Interface substitutions in a minibinder against 2-C-methyl-D-erythritol 2,4-cyclodiphosphate synthase

The target is bacterial 2-C-methyl-D-erythritol 2,4-cyclodiphosphate synthase, an enzyme of isoprenoid precursor biosynthesis. The site comprises a largely hydrophobic strand near its C-terminus, the neighboring strands and the flanking helices. The binder has 80 residues, and its second strand pairs with that target strand.

Target sequence: MGYDIHRLVEGRPLILGGVTIPYERGLLGHSDADALAHAITDALLGALALGDIGTHFPDTDPQWAGADSLTLLHQTVALVASRGFEVVNVDASILAERPKLMPYIQSMRERLAAVLRLPCDAVSVKAKTNEGQDAVGRREAIAVHAVVLVAQRSETVDATAHT

Starting binder sequence: GRVVEFSSARFRKRFSPDERAAILRALRSVLRAPRSSTERIGLSDGRQVAIASNVIVSDDEKIPAAALLEASREDFFRVR

Structure prediction before any mutation:
Amino acid sequence: MGYDIHRLVEGRPLILGGVTIPYERGLLGHSDADALAHAITDALLGALALGDIGTHFPDTDPQWAGADSLTLLHQTVALVASRGFEVVNVDASILAERPKLMPYIQSMRERLAAVLRLPCDAVSVKAKTNEGQDAVGRREAIAVHAVVLVAQRSETVDATAHT
Amino acid sequence: GRVVEFSSARFRKRFSPDERAAILRALRSVLRAPRSSTERIGLSDGRQVAIASNVIVSDDEKIPAAALLEASREDFFRVR
């Protein structure tokens, strides 16, 4: 199942977009619980009606035990490419009261863009508080929403296939 | 509010103005959905485009996804 609202718990590192963020709590979840990478992975699978992250990377498969979430995203990009599609744009919004994420946004964008095989201007990551409301505003959880655009590759002449 | 941006050079160069307008209309439809959705568009040359969001769910009964989404929806999802 897709999982884009995550509790903050002690004893785990906080990882978002492949960036380890200094904080005393991290996100509860499977793998390294990188909610930003998971949200993008889930959106890509949904775009092609390929199921969800749990279908492709089940918790019960020892192959994925301890895998970082950017590895799962990399596999998903390869699956998208195998279906004749390519990623064009990604936009993600992180709802988090604390920690403040602004200092890490550019690093997240760079790490994600490399895995997605996109220029950085095609990967937007924004952070917003929930203004003190609900679990996110009470500093108990982080939520991520991601939107992706994928396009079928052109069946083009050889001159365009090389760049 | 927050702005969802498909304004990269890649987006602008990849699609015609009419195709970009259709894609942005589909993006607005995806963003207004109360949960994840996917919109698909056929281009004039027969190629397909898809726009999708992730599923917003919560495993924690204390953190209901619907309440979180409703509280932030108006300011969270704006198309530029």
């Amino acid at each position: 199942m897709g999982y884009d609202i995550h509790r903050l718990v002690e004893g785990r590192p906080l990882i978002l977009g492949g960036v380890t963020i200094p904080y005393e709590r991290g996100l509860l979840g499977h793998s390294d619980a990188d909610a930003l990478a998971h949200a993008i992975t889930d959106a890509l699978l949904g775009a092609l009606a390929l199921g969800d992250i749990g279908t492709h990377f089940p918790d019960t498969d020892p192959q994925w035990a301890g895998a970082d979430s950017l590895t799962l995203l990399h596999q998903t990009v390869a699956l998208v490419a195998s279906r004749g599609f390519e990623v064009v744009n990604v936009d993600a919004s992180i709802l988090a009261e604390r920690p403040k994420l602004m200092p890490y946004i550019q690093s997240m964008r760079e790490r994600l863009a490399a895995v997605l095989r996109l220029p950085c201007d095609a990967v937007s990551v924004k952070a917003k508080t929930n203004e003190g409301q609900d679990a996110v505003g009470r500093r108990e959880a982080i939520a991520v929403h991601a939107v992706v655009l994928v396009a079928q590759r052109s069946e083009t002449v050889d001159a365009t296939a090389h760049t | 509010g927050r702005v969802v941006e498909f304004s990269s050079a890649r987006f602008r160069k990849r699609f015609s103005p009419d195709e970009r307008a259709a894609i942005l209309r589909a993006l607005r439809s995806v963003l207004r959905a109360p949960r994840s959705s996917t919109e698909r568009i056929g281009l004039s040359d027969g190629r397909q485009v898809a726009i999708a969001s992730n599923v917003i769910v919560s495993d924690d009964e204390k953190i209901p996804a619907a309440a979180l989404l409703e509280a932030s929806r108006e300011d969270f999802f704006r198309v530029r």

All structures and binding effects are computed, not measured. Each mutant is built on and compared with the current lead, initially the starting binder.

The first mutant combines Ala9 to Glu, Asn54 to Tyr and Pro64 to Ile. Asn54, in the pairing strand, hydrogen-bonds to target Asp4, Val144 and Ala146, while Pro64 has no steady contact. With these installed, the design is predicted to prove a superior binder, and it becomes the current lead. Tyr54 gives up the side-chain hydrogen bonds but extends its packing to target Asp42, and Ile64 reaches target Val136. Added burial may outweigh the lost polar contacts.

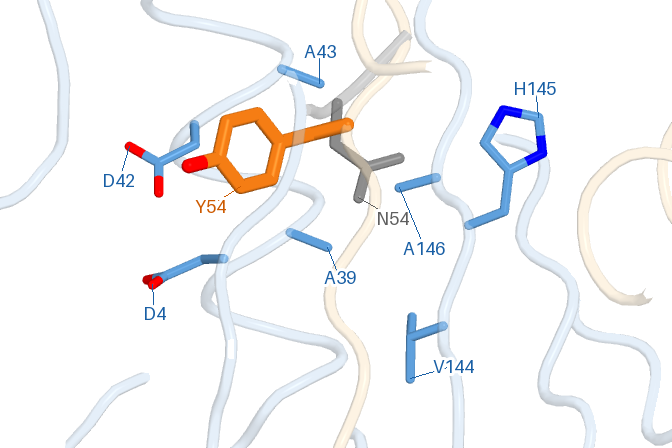
Asn54 to Tyr, with the old side chain gray, the new one orange and target residues, including Asp4, Ala39, Asp42 and Ala43, blue. The close-ups each come from a single predicted structure, whose polar contacts are dashed; the text counts only contacts that most of the models share.

Ile63 to Ala, Ala71 to Gln and Phe77 to Leu alter the third helix. Of these residues, only Ala71 has a steady partner, target Lys128. Should the binder carry all three, its predicted affinity holds about steady, and the current lead stays. Gln71 moves against target Leu95 and the other two remain uninvolved, consistent with little net change.

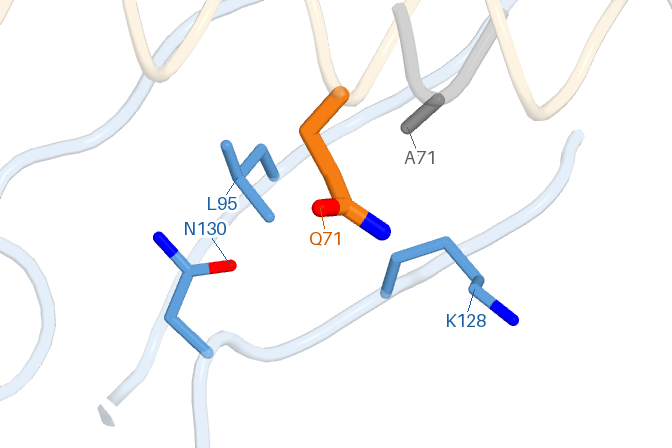
Ala71 to Gln near target Leu95, Lys128 and Asn130.

The next mutant has Arg40 to Lys, Ile51 to Val, Tyr54 to Ile and Leu69 to Phe. Arg40 hydrogen-bonds to the backbone of target Gly46 and Ala47, and Tyr54 lies along that same helix. If tested, it should come out far behind the current lead. The modelled binder docks differently, with Lys40 and Ile54 disengaged, suggesting that it has lost an anchor.

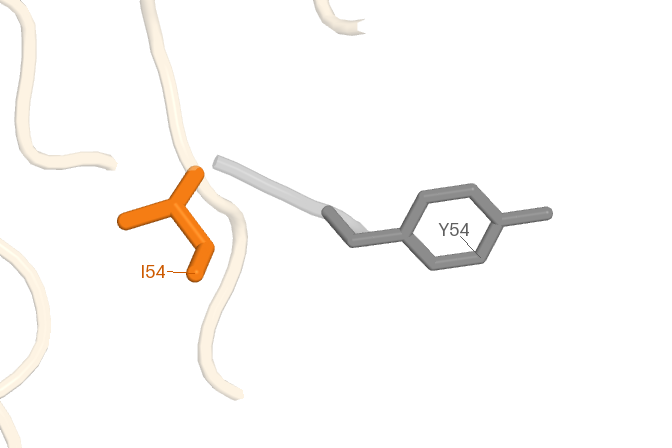
Tyr54 to Ile, with the old binder laid onto the new pose and no target residue close enough to draw.

Leu31 to Tyr, Ile56 to Phe and Ala71 to Gln come next. Leu31 grazes target His145 and Val147, while Ile56 contacts target His6, Ala35 and their neighbors. Swapping these in gives a stronger predicted binder, and all three are carried forward. Tyr31 packs where leucine only grazed and hydrogen-bonds to target Asp91. Phe56 settles among target Ile5, Ala35 and Val144, and Gln71 bonds to the backbone of target Thr129. Better filling probably helps, though no substitution is isolated.

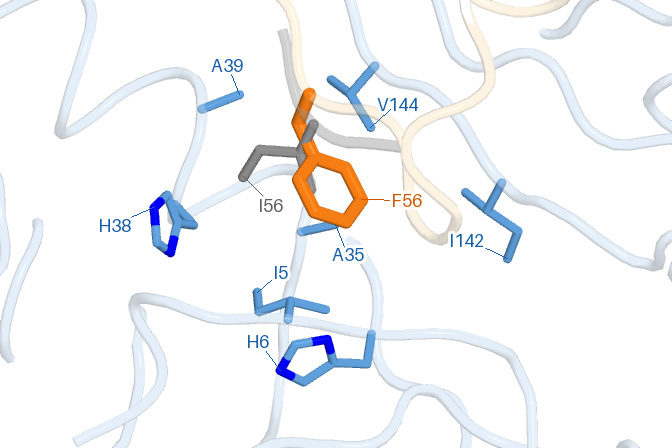
Ile56 to Phe among target Ile5, His6, Ala35 and Val144.

Another mutant combines Phe56 to Ile, Leu68 to Lys and Gln71 to Ala. Leu68, in the third helix, rests on the target sheet around Ser93, Leu95 and His145. With these installed, the design is expected to prove a far inferior binder. Ile56 keeps its backbone pairing, but Lys68 and Ala71 lose steady contact. A charged side chain likely suits this mostly nonpolar patch poorly.

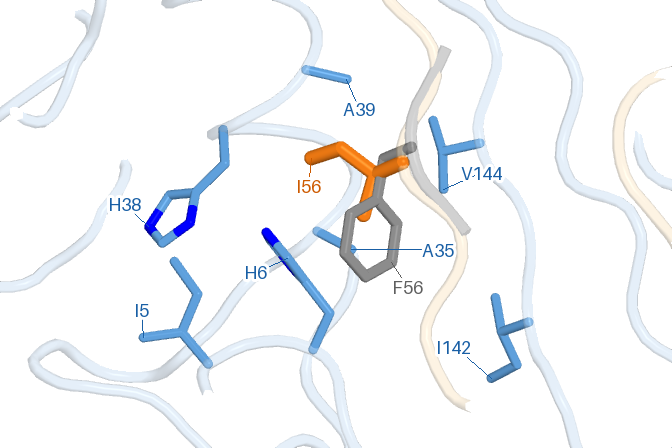
Phe56 to Ile beside target Ile5, Ala35, His38 and Ala39.

Glu9 to Asp, Phe15 to Ile, Tyr31 to Gln and Ser53 to Gly all reduce side-chain size. Phe15 covers target Val88 and Ala151, and Tyr31 and Ser53 meet target Val147. Should the binder carry this set, its predicted affinity falls sharply. All four positions lose or loosen their contacts, probably because the smaller residues cannot span the gap.

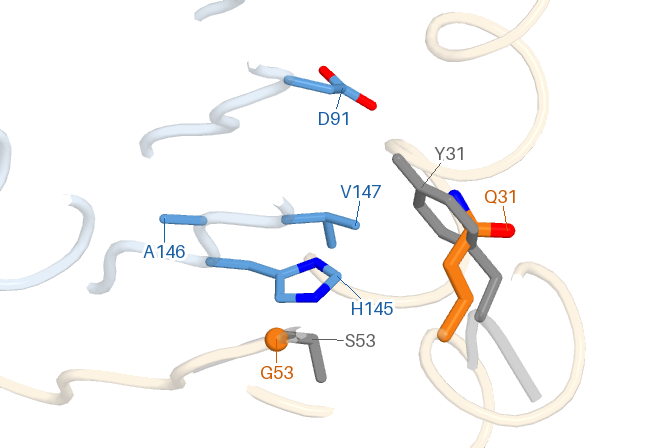
Tyr31 to Gln and Ser53 to Gly near target Asp91, His145 and Val147.

The next set is Phe6 to Leu, Gln48 to Tyr and Ala52 to Tyr. Phe6 lies across target Asn89, Asp91, Val147 and Leu149, while Ala52 faces target Ala43 and Ala47. If tested, this mutant should trail the current lead by a wide margin. The modelled pose shifts, Leu6 disengages and Tyr48 leaves target Phe85. Tyr52 still meets the target helix but may be too bulky there.

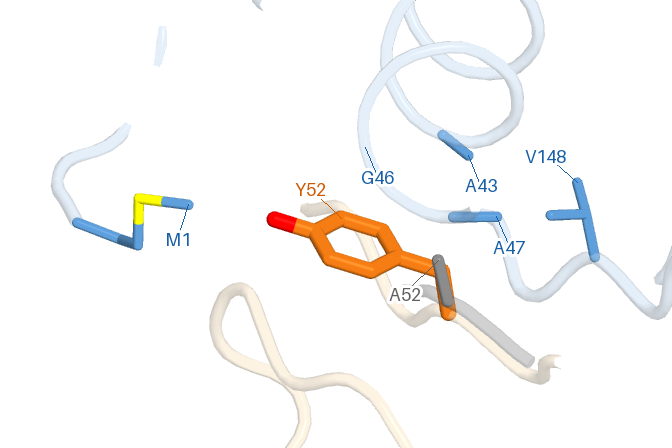
Ala52 to Tyr beside target Ala43, Gly46 and Ala47.

Thr38 to Asn, Ser58 to Ile and Leu69 to Asn are made together. Ser58 hydrogen-bonds to the backbone of target Ile142, and Leu69 leans on target His145. Swapping these in leaves a much weaker predicted binder. Ile58 gains packing with target His6, Arg7 and Leu27, but this apparently cannot offset losing the serine hydroxyl and the contact at binder position 69.

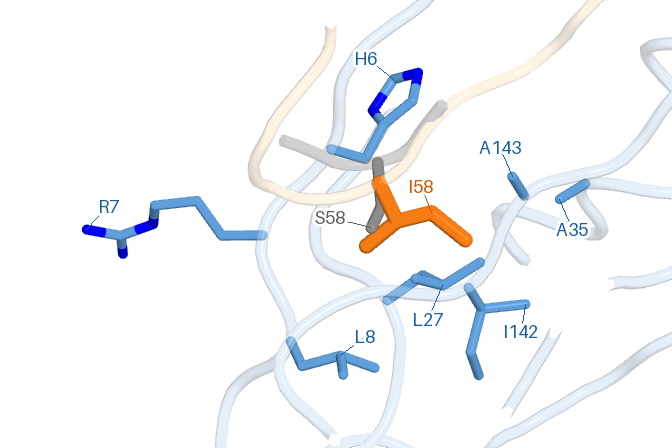
Ser58 to Ile among target His6, Arg7, Leu27 and Ile142.

Tyr31 to Phe, Tyr54 to Gln and Val57 to Ala replace residues touching target Asp91, Ala39 and Ala143, respectively. With these installed, the binder is predicted to be far inferior. Phe31 keeps its ring packing without the hydrogen bond, and Gln54 no longer covers target Ala39. Either loss could matter, whereas Ala57 retains its contact and adds backbone bonds.

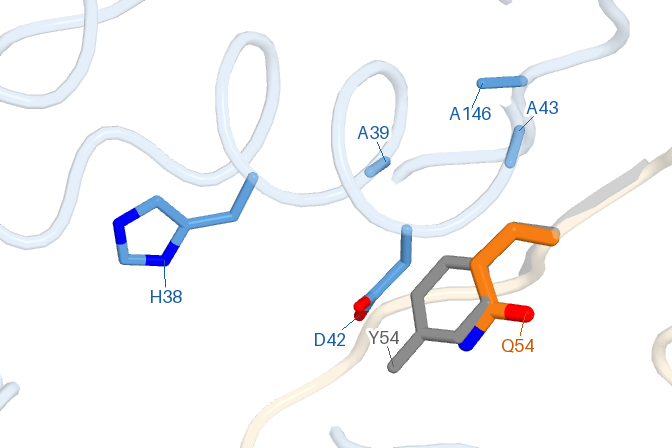
Tyr54 to Gln beside target Ala39, Asp42 and Ala43.

The following mutant carries Phe11 to Ile, Glu61 to Tyr and Asp75 to Asn. Phe11 touches target Leu149, and the two acids form salt bridges with target Arg139 and Lys128, respectively. Should the binder carry these, its computed affinity drops steeply. The pose shifts, Ile11 moves to target Asn89 and Tyr61 meets target Ile5 and His6. Lost charge pairing and aromatic packing may both contribute.

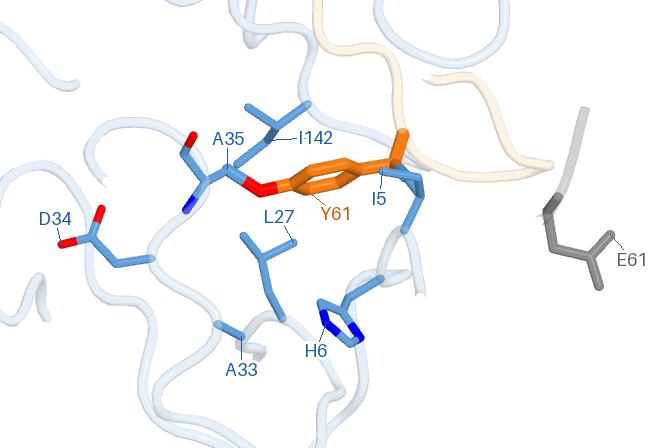
Glu61 to Tyr near target Ile5 and His6, with the old binder laid onto the new pose.

Next are Phe6 to Leu, Tyr54 to Gly, Phe56 to Lys and Glu61 to Pro. The three aromatic residues cover the target sheet and adjoining helix. If tested, the mutant should finish far behind the current lead. Lys56 forms salt bridges with target Asp4 and Asp42, but Leu6 and Pro61 disengage and Gly54 keeps only backbone pairing. The new ion pairs seem a poor exchange for buried rings.

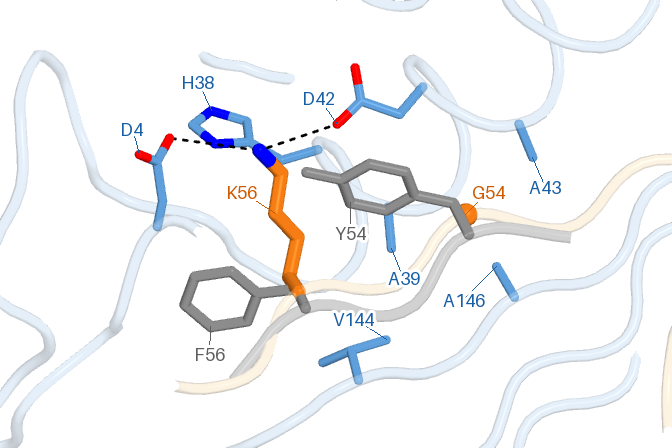
Phe56 to Lys and Tyr54 to Gly near target Asp4, Ala39 and Asp42.

Ile51 to Val, Val57 to Ala, Glu61 to Asp and Ile63 to Ala each shorten a side chain. The first three residues contact target Leu149, Ala143 and Arg139, respectively. With these swapped in, the binder ends up stronger in the prediction and becomes the current lead. Val51 keeps its partner, Ala57 makes only glancing contact and Asp61 loses the salt bridge. Binder Thr38 now engages target Gly46 and Ala47, but the contacts do not clearly explain the gain.

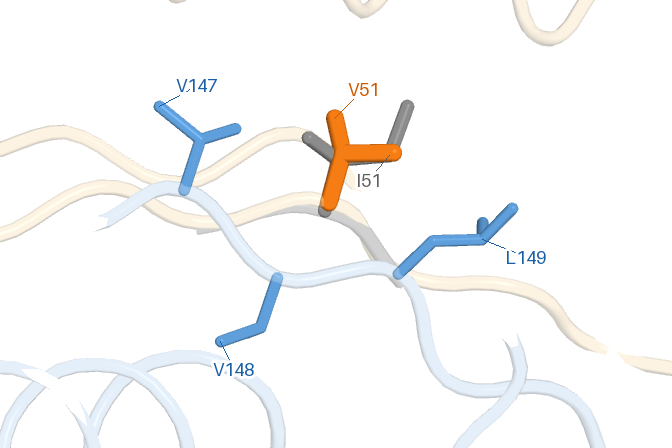
Ile51 to Val beside target Val147, Val148 and Leu149.

Val30 to Asn, Phe56 to Trp and Leu68 to Asp follow. Val30 only brushes target Val147, whereas Phe56 and Leu68 both pack against target Val144 and its surroundings. With these installed, the design is expected to be a far inferior binder. No reliable docking emerges, so contacts cannot be assigned. A buried carboxylate or an oversized ring is a plausible cause.

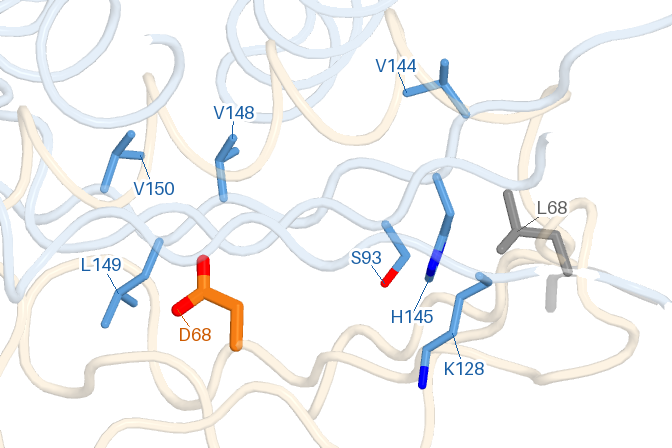
Leu68 to Asp near target Ser93, Lys128 and His145, with the mutant laid onto the earlier design's pose.

Another mutant joins Arg14 to Ile, Gln48 to Thr and Asp61 to Pro. Arg14, in the first helix, forms a salt bridge with target Glu86, and Gln48 meets target Phe85 and Gln152. Should the binder carry these, its predicted affinity falls greatly. Thr48 preserves those contacts, while Ile14 trades the bridge for packing against target Val88. That trade, or a loop stiffened by proline, may be responsible.

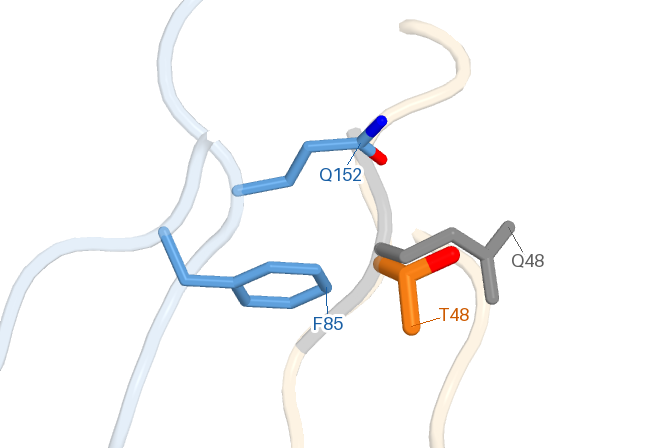
Gln48 to Thr beside target Phe85 and Gln152.

Thr38 to Arg, Arg47 to Lys and Ile51's successor Val51 to Leu change strand residues touching target Ala47, Gln152 and Leu149, respectively. If tested, this mutant should come out behind the current lead. Arg38 shifts its packing to target Ala49, and the others keep their partners. Such modest differences leave the decline largely unexplained.

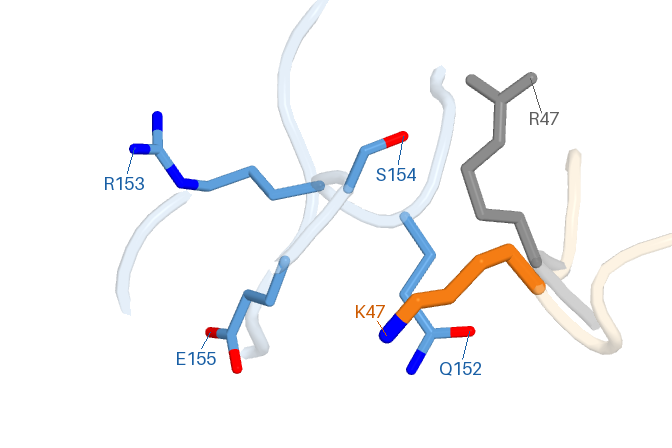
Arg47 to Lys near target Gln152, Arg153, Ser154 and Glu155.

The next mutant has Phe11 to Ala, Tyr54 to Phe and Phe56 to Tyr. Phe11 rests on target Leu149, and the other two flank the helix carrying target Ala35 and Ala39. Swapping these in yields a much weaker predicted binder. Phe54 keeps tyrosine's contacts, Tyr56 adds a hydrogen bond to the backbone of target Ile5, and Ala11 loses contact. The missing ring at position 11 is a likely cost, although the hydroxyl changes may also count.

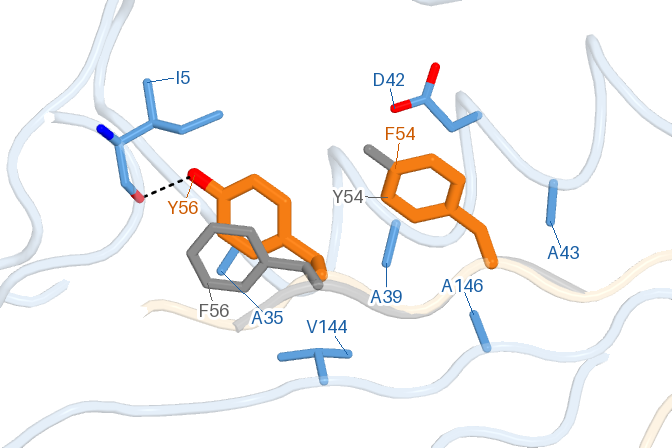
Phe56 to Tyr and Tyr54 to Phe near target Ile5, Ala35, Ala39 and Asp42.

Arg14 to Gly, Ile23 to Phe, Val51 to Leu and Ala67 to Leu are introduced together. Arg14 pairs with target Glu86, and Ile23 and Val51 converge on target Leu149. With these installed, the binder is predicted to prove far inferior. The salt bridge disappears and Leu67 meets target Asp134. Phe23 and Leu51 still share their partner, so crowding may compound the lost charge.

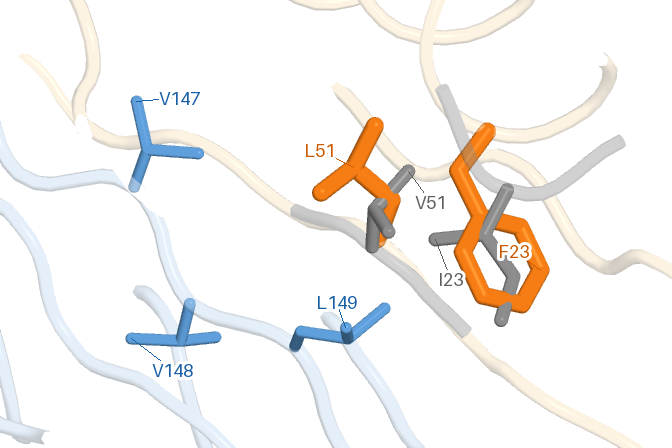
Val51 to Leu and Ile23 to Phe beside target Val147 and Leu149.

A further mutant combines Tyr31 to Phe, Ile64 to Glu and Leu68 to Val. Tyr31 bonds to target Asp91, Ile64 contacts target Val136 and Ala141, and Leu68 spans the sheet. Should the binder carry these, its expected affinity falls sharply. Phe31 lacks the hydrogen bond, Glu64 sits beside the like-charged target Asp134, and Val68 reaches only target Leu95. Repulsion and thinner packing probably both contribute.

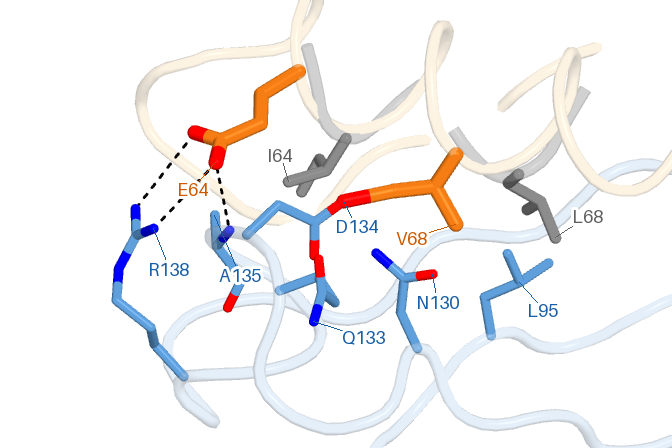
Leu68 to Val and Ile64 to Glu near target Leu95 and Asp134, with the old binder laid onto the new pose.

The best design overall is the current lead, which is predicted to bind far better than the starting binder and has a confidently modelled interface. It carries Ala9 to Glu, Leu31 to Tyr, Ile51 to Val, Asn54 to Tyr, Ile56 to Phe, Val57 to Ala, Glu61 to Asp, Ile63 to Ala, Pro64 to Ile and Ala71 to Gln.

Final binder sequence: GRVVEFSSERFRKRFSPDERAAILRALRSVYRAPRSSTERIGLSDGRQVAVASYVFASDDDKAIAAALLEQSREDFFRVR

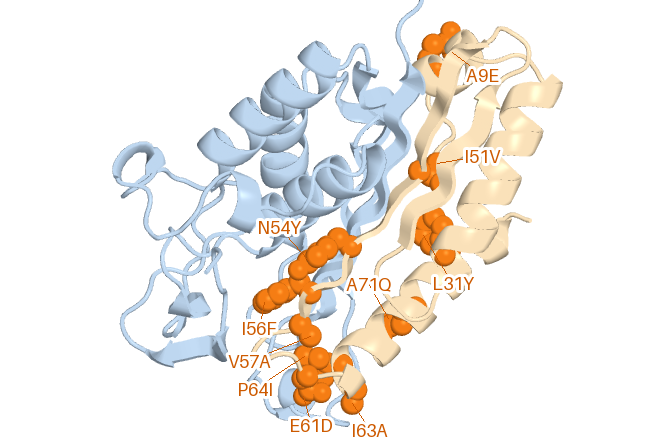
The final complex, with the target pale blue, the binder pale orange and side chains that differ from the start as orange spheres.

The predictions favor a binder whose even-numbered residues from 48 to 58 pair through the backbone with the target between Gln152 and Ile142. Side-chain preferences are inferences, because every mutant changes several positions. Along the binder strand, the favored pattern is compact residues at 51, 52 and 57, tyrosine at 54, phenylalanine at 56 and an adjoining serine at 58. Over the target sheet, binder Phe6, Phe11 and Phe15 supply aromatic cover, and Tyr31 adds both a ring and a hydroxyl for target Asp91. The third helix is best served by hydrophobic Ile64, Leu68 and Leu69, with Gln71 available for hydrogen bonding. Binder Arg14 and Asp75 complement the charges of target Glu86 and Lys128.

The predictions disfavor removing the aromatic rings, placing charge at binder positions 56, 64 or 68, adding bulk at 51 or 52, and neutralizing 14 or 75. A new contact is not enough to raise predicted affinity when it comes at the cost of these established ones.